# Editing a minibinder against RsfS

The target is the bacterial ribosomal silencing factor RsfS.

Target sequence: MQEKTIEPKALAEKIVTILDLHKAGGIKLLHTEEKTTLADYFIICTGNSSTQTKGFADEVEYRLGLEGITPLHTEGYESSTWVLVDYGCVVVHIFNAETRRFYNLEKLWHEAEEVDISALLTEN

Starting binder sequence: SAEEKEEFRLSLFRELLEEARGFARKNGIDGSDMLKDMFKGLAELSADPDLSKEEFEKKQKEAFKEIMKELKRRAEERERRARQ

Predicted starting complex, target first:
Amino acid sequence: MQEKTIEPKALAEKIVTILDLHKAGGIKLLHTEEKTTLADYFIICTGNSSTQTKGFADEVEYRLGLEGITPLHTEGYESSTWVLVDYGCVVVHIFNAETRRFYNLEKLWHEAEEVDISALLTEN
Amino acid sequence: SAEEKEEFRLSLFRELLEEARGFARKNGIDGSDMLKDMFKGLAELSADPDLSKEEFEKKQKEAFKEIMKELKRRAEERERRARQ
């Protein structure tokens, strides 16, 4: 049962675009090639301050909310070292730099599972 | 080898993650805090270079059991509320 009809890849790309527009650091989009029935996409990015990290979560939720898309849950917003925004088929991880290096979630995916998002990013 | 040990750990984690998220989604319950706990647990276990493959598997499955116990409790609570 799906609450919305947007394709997971399209949702993930919208979120990447929002994060890039707001200058999120080190945006990575990961797709699990082995399974397709659950969360298919993970987005990882970095904020340089607690204000920026919270702001990324706010902007993603706000802009998607204008299209009627709301997350199932947002976890860790107040601490702002690691904010998780769960859209079900897409999960967004917004870290500060230190926490991102410590947990190193990117290594859970093979390089082939990293989606090329260069066309979605502005030159900077 | 170290490479085979790492691949086993990641493969096991992915299987458990999929099972936990699948359960939560199928039952319409929130498991996002447990998702973070699973990632934290993996990082902590991976930081211990002295764990054998068997010790890693045991500890990860024990943590997973506690996560599934809580998810099942939430699913039962949701079902109970829906009948009222």

Nothing here is measured in an assay; every structure and every effect on binding is a model's prediction.

## Mutant 1: Leu10→Ile

Leu10, in the binder's first helix, packs against target Leu108. With Leu10→Ile, the predicted affinity for the target rises.

Isoleucine touches the same leucine, so the contacts do not explain the gain, though its different branching may fit better. This mutant becomes the parent sequence, the best design so far and the basis for further edits and comparisons.

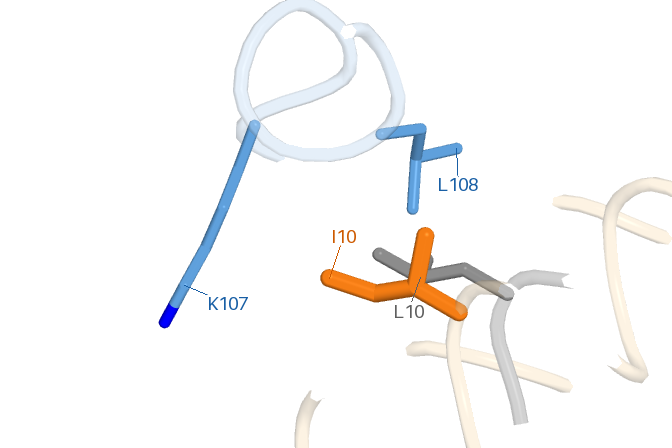
Leu10→Ile beside target Lys107 and Leu108, with the old side chain gray, the new one orange and target residues blue. Dashes in these pictures mark polar contacts in a single prediction; the text follows the consensus of the predictions, so the two can differ.

## Mutant 2: Phe39→Val and Leu42→Tyr

In the binder's second helix, Phe39 lies against target Trp82, His93, Leu105 and Leu108, while Leu42 touches Leu108. The pair is a predicted winner for binding, by a wide margin.

Val39 trades target His93 for Tyr103, and Tyr42 stays on Leu108. The binder shifts, bringing its Ile10, Phe13 and Arg14 to target His110, Trp109 and Glu111, respectively, while salt bridges to target Asp86 and Glu113 disappear. The smaller valine may let the helices settle better, but neither edit is tested alone. Both join the parent sequence.

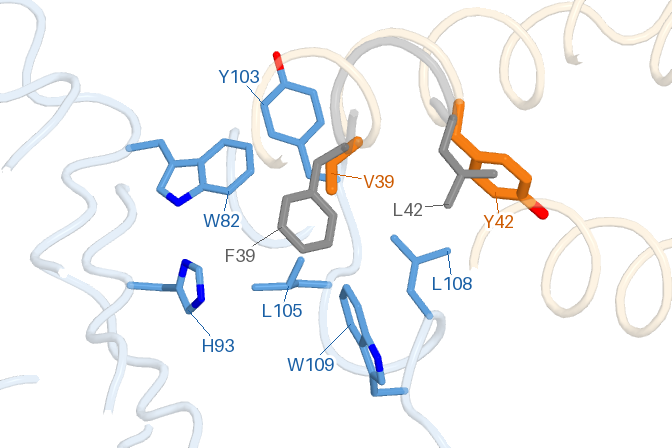
Phe39→Val and Leu42→Tyr among target Trp82, His93, Tyr103, Leu105 and Leu108.

## Mutant 3: Ile10→Tyr and Glu18→Ser

Binder Ile10 touches target Lys107, Leu108 and His110; farther along the first helix, Glu18 hydrogen-bonds to target Thr36 and Thr37. Modelled in the complex, this mutant seems a far weaker binder.

Tyr10 loses target His110, and Ser18 keeps only a backbone hydrogen bond to Thr37. Tyrosine may be too bulky, serine too short, or both. The parent sequence stands.

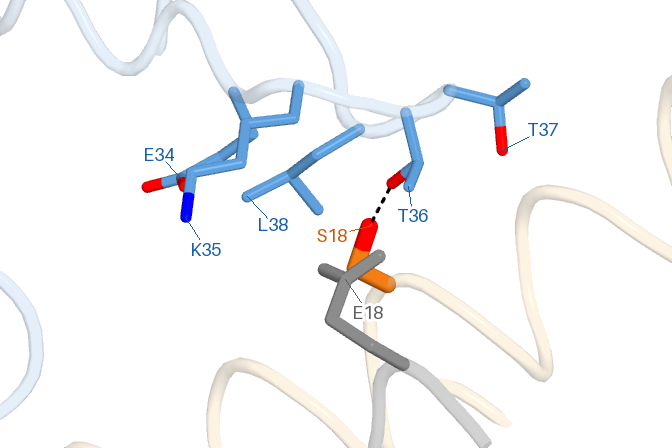
Glu18→Ser beside target Thr36, Thr37 and Leu38.

## Mutant 4: Arg14→Leu and Lys40→Glu

Binder Arg14 rests on target Trp109 and forms a salt bridge with Glu111; Lys40, in the binder's second helix, touches target Tyr103. With these edits, predicted affinity stays about where it was.

Both new side chains keep the packing, but the salt bridge goes, suggesting that it is dispensable. Neither edit is kept.

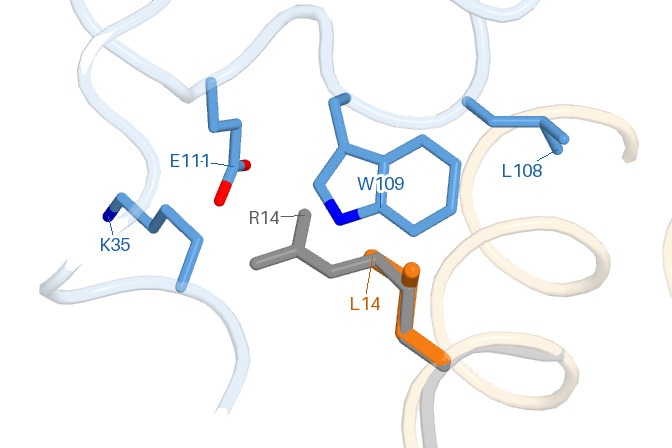
Arg14→Leu near target Trp109 and Glu111.

## Mutant 5: Phe13→Asn and Tyr42→Phe

Binder Phe13 covers target Leu108 and Trp109, and binder Tyr42 also leans on Leu108. The pair is a heavy loser for predicted binding.

Both replacements merely graze Leu108. Exchanging a ring for small, polar asparagine probably uncovers this hydrophobic patch, although the lost tyrosine hydroxyl may also matter. The parent sequence stands.

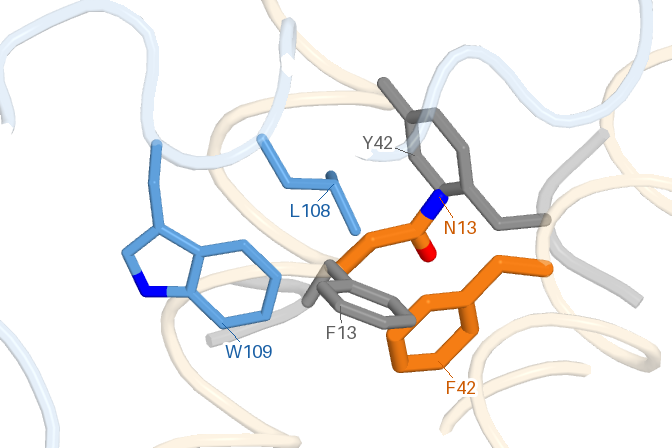
Phe13→Asn and Tyr42→Phe beside target Leu108 and Trp109.

## Mutant 6: Val39→Lys

Binder Val39 sits among target Trp82, Tyr103, Leu105 and Leu108. The modelled mutant appears to bind far more weakly.

It cannot be placed reliably on the target. The likely cause is the cost of burying a long, charged side chain among hydrophobic ones. Valine stays.

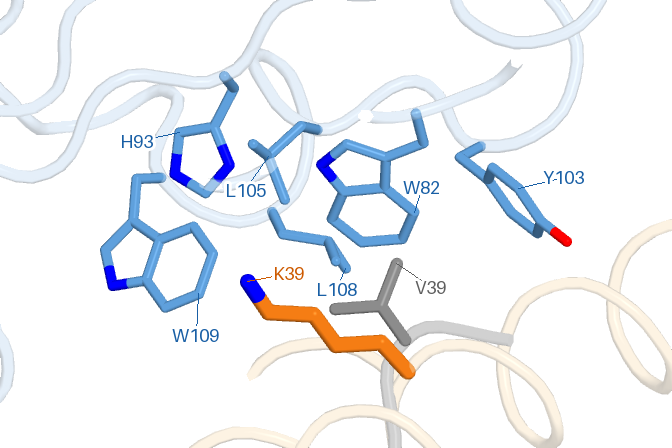
Val39→Lys, laid onto the parent's pose, among target Trp82, Tyr103, Leu105 and Leu108.

## Mutant 7: Arg21→Lys

Arg21, in the binder's first helix, hydrogen-bonds to target Thr37 and packs against Leu38. With Arg21→Lys, computed affinity is essentially unchanged.

Lysine keeps the packing without the hydrogen bonds, which therefore seem to add little. The edit is not kept.

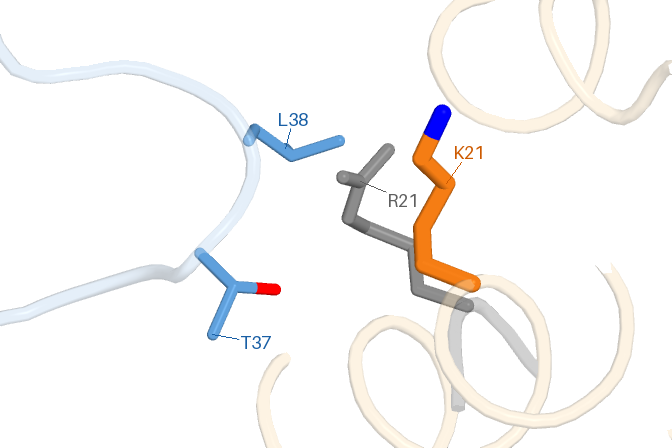
Arg21→Lys beside target Thr37 and Leu38.

## Mutant 8: Ile10→Leu and Arg21→Tyr

Binder Ile10 meets target Lys107, Leu108 and His110, and binder Arg21 meets Thr37 and Leu38. This pair is a predicted loser for binding.

Leu10 retains only target Leu108, and Tyr21 only Leu38. Mutant 1 suggests that the return to leucine contributes, though tyrosine may share the cost. The parent sequence stands.

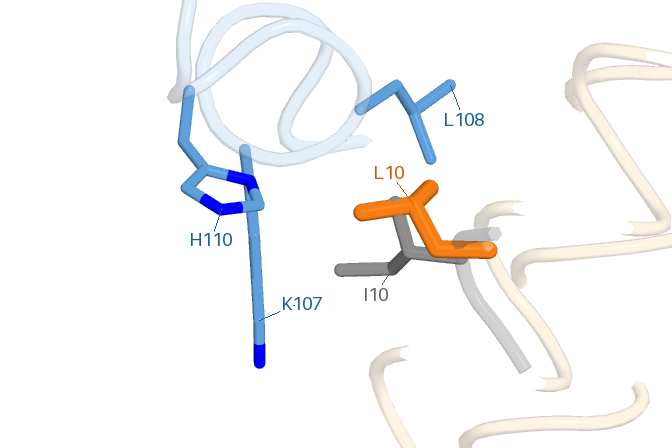
Ile10→Leu beside target Lys107, Leu108 and His110.

## Mutant 9: Arg14→Tyr and Lys36→Met

Binder Arg14 contacts target Trp109 and Glu111. Lys36, in the binder's second helix, lies across target Glu75, Trp82 and Leu84 and hydrogen-bonds to the Trp82 backbone. In the model, this mutant seems a weaker binder.

Tyr14 touches target Leu108 and Trp109 and bonds to the Leu108 backbone; Met36 keeps the packing but cannot donate lysine's hydrogen bond. Since mutant 4 tolerates losing the Glu111 salt bridge, the missing hydrogen bond or tyrosine's bulk is the likelier cause. Neither edit is kept.

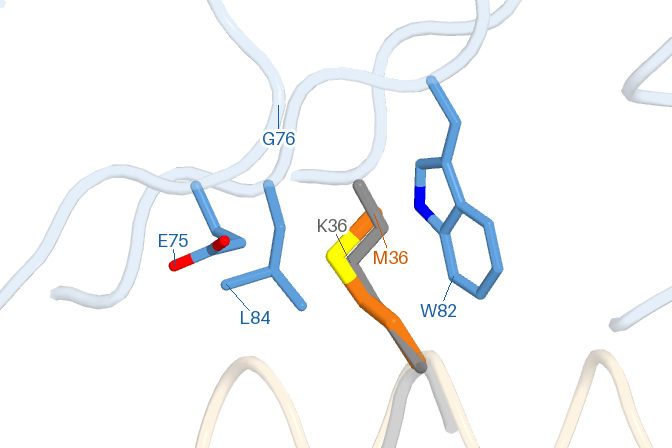
Lys36→Met beside target Glu75, Trp82 and Leu84.

## Mutant 10: Lys40→Glu and Ala47→Leu

Along the binder's second helix, Lys40 touches target Tyr103 and Ala47 touches target Phe102. The pair counts as neutral for predicted binding.

Both contacts survive, suggesting tolerance for a reversed charge and a larger side chain at these sites. The parent sequence stands.

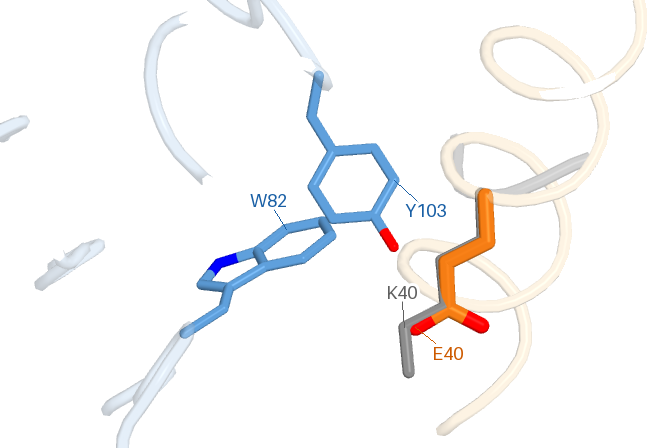
Lys40→Glu near target Trp82 and Tyr103.

## Mutant 11: Lys40→Met

Binder Lys40, resting on target Tyr103, now changes alone. With Lys40→Met, expected affinity holds about level.

Methionine meets the same ring, as glutamate does, so the contact probably depends on the carbon chain more than on charge. Lysine stays.

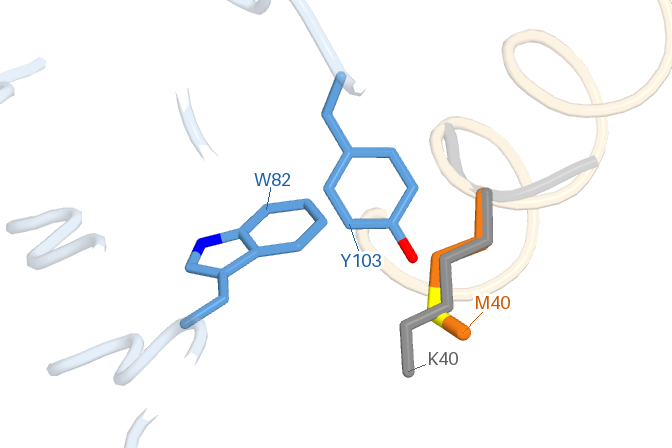
Lys40→Met near target Trp82 and Tyr103.

## Mutant 12: Glu6→Lys and Ile10→Phe

In the binder's first helix, Glu6 forms a salt bridge with target Lys107, and Ile10 touches Lys107, Leu108 and His110. The pair is predicted to lose badly for binding.

No dependable bound arrangement emerges. Lys6 may repel target Lys107, and phenylalanine may crowd the site that isoleucine fits. Neither edit is kept.

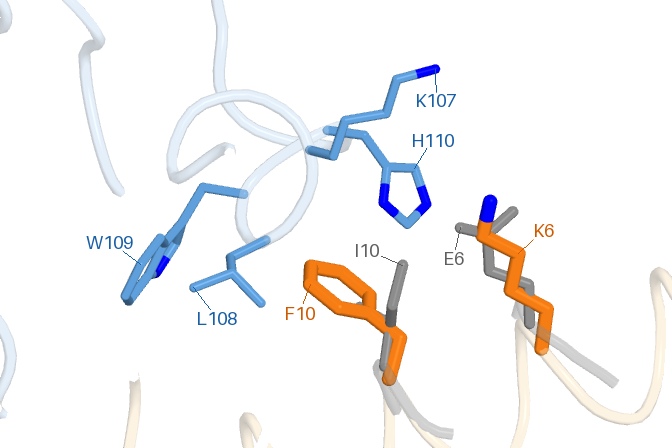
Glu6→Lys and Ile10→Phe near target Lys107, Leu108 and His110.

## Mutant 13: Asp33→Ser and Ala47→Gly

In the binder's second helix, Asp33 brushes target Glu75 and Ala47 rests on target Phe102. The modelled mutant seems no different as a binder.

Ser33 skims target His73 and Glu75, and Gly47 makes no lasting contact. Both positions appear peripheral, though a new hydrogen bond from binder Ser32 to target Asp86 may offset losses elsewhere. The parent sequence stands.

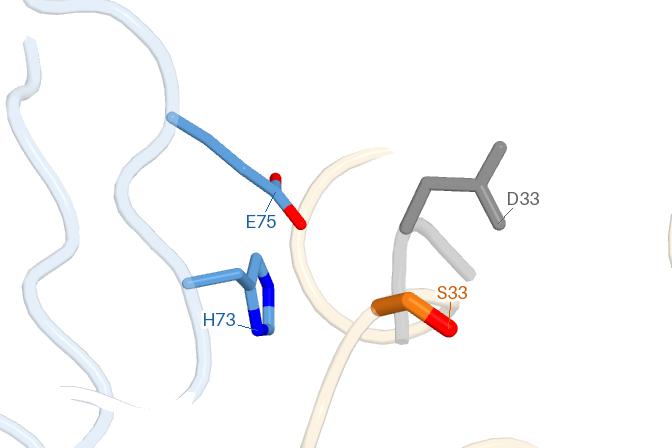
Asp33→Ser near target His73 and Glu75.

## Mutant 14: Arg21→Lys and Ile67→Val

Binder Arg21 contacts target Thr37 and Leu38, whereas Ile67, in the binder's third helix, has no stable target partner. With both edits, predicted affinity hardly moves.

Lys21 touches both target residues without hydrogen bonds, consistent with mutant 7, and Val67 remains outside the interface. Neither edit is kept.

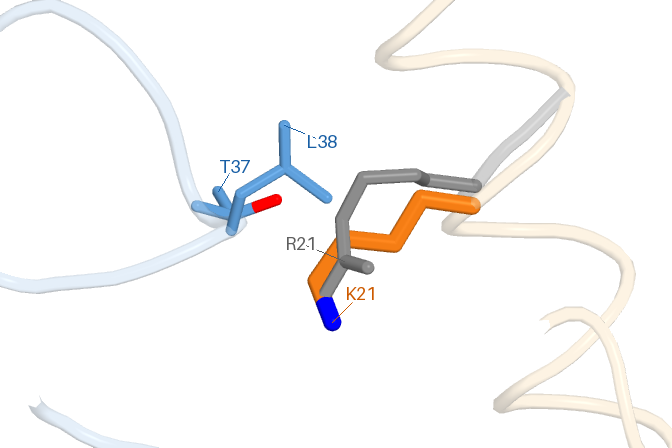
Arg21→Lys near target Thr37 and Leu38.

## Mutant 15: Glu6→Arg and Arg14→Val

Binder Glu6 and Arg14 form salt bridges with target Lys107 and Glu111, respectively. These edits make a predicted loser for binding, by a large margin.

The model finds no trustworthy placement. As in mutant 12, a positive charge facing target Lys107 is suspect, but valine, a poor helix former, may contribute. The parent sequence stands.

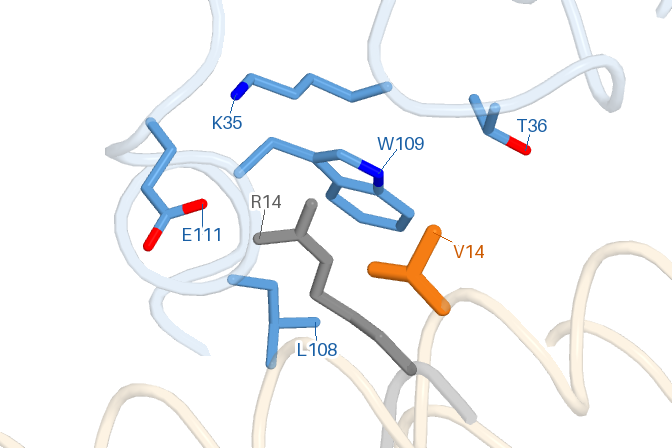
Arg14→Val near target Leu108, Trp109 and Glu111.

## Mutant 16: Arg14→Pro and Lys36→Ala

Binder Arg14 reaches target Trp109 and Glu111, while binder Lys36 spans Glu75, Trp82 and Leu84. As modelled, this mutant looks a much weaker binder.

Its position on the target is uncertain. Proline probably disrupts the first helix, and alanine is too short to replace lysine's contacts. Neither edit is kept.

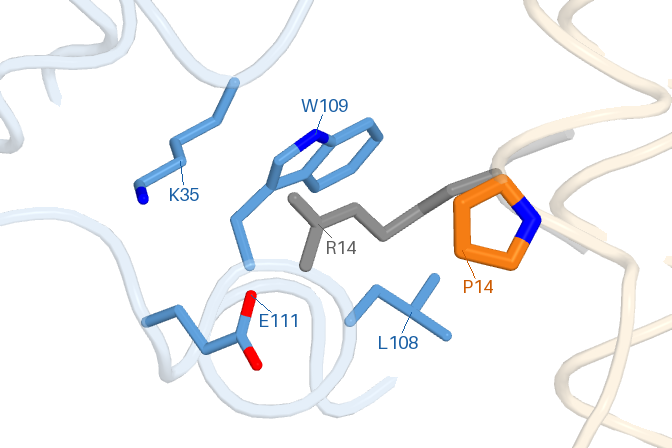
Arg14→Pro, laid onto the parent's pose, near target Leu108, Trp109 and Glu111.

## Mutant 17: Asp30→Arg and Gly31→Lys

Binder Asp30 lies in a loop and Gly31 begins the second helix; neither holds a steady contact with the target. With these edits, predicted affinity rises.

Arg30 packs against target His73. Lys31 forms a salt bridge with target Asp86, touches Leu38 and hydrogen-bonds to the backbones of Leu38 and Gly88. Positive charge plausibly suits this acidic region, outweighing the loss of binder Arg21's bonds to target Thr37, though each edit's share is unknown. Both join the parent sequence.

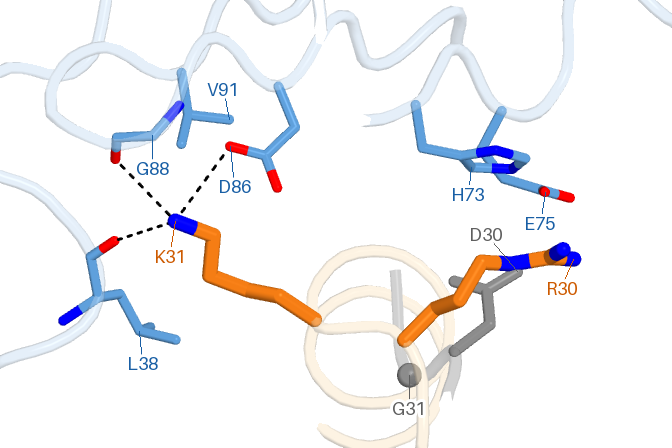
Asp30→Arg and Gly31→Lys, with the old binder laid onto the new pose, near target Leu38, His73, Asp86 and Gly88.

## What RsfS wants from a binder

Mutant 17 is the best design overall and is predicted to bind far better than the start. It carries Leu10→Ile, Asp30→Arg, Gly31→Lys, Phe39→Val and Leu42→Tyr.

Final binder sequence: SAEEKEEFRISLFRELLEEARGFARKNGIRKSDMLKDMVKGYAELSADPDLSKEEFEKKQKEAFKEIMKELKRRAEERERRARQ

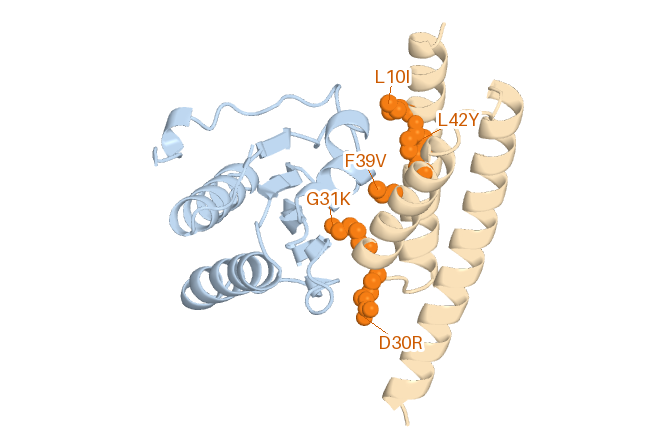
The final complex, with the target pale blue, the binder pale orange and side chains that differ from the start as orange spheres.

The predictions favor hydrophobic cover of fitting size over target Trp82, Tyr103, Leu108 and Trp109. The binder supplies it with branched Ile10 and Val39 and aromatic Phe13 and Tyr42.

Around this patch they favor complementary polar groups on the binder: acidic Glu6 facing target Lys107, Glu18 reaching target Thr36 and Thr37, Lys36 bonding to the target's Trp82 backbone, and basic Arg30 and Lys31 near target His73 and Asp86. Binder positions 33, 40, 47 and 67 tolerate the edits tried, as position 21 tolerates lysine and position 14 leucine.

The predictions argue most directly against lysine at binder position 39. On the less certain evidence of paired edits, they also disfavor positive charge at 6, aromatic rings at 10, a small polar residue at 13, proline at 14 and short side chains at 18 or 36.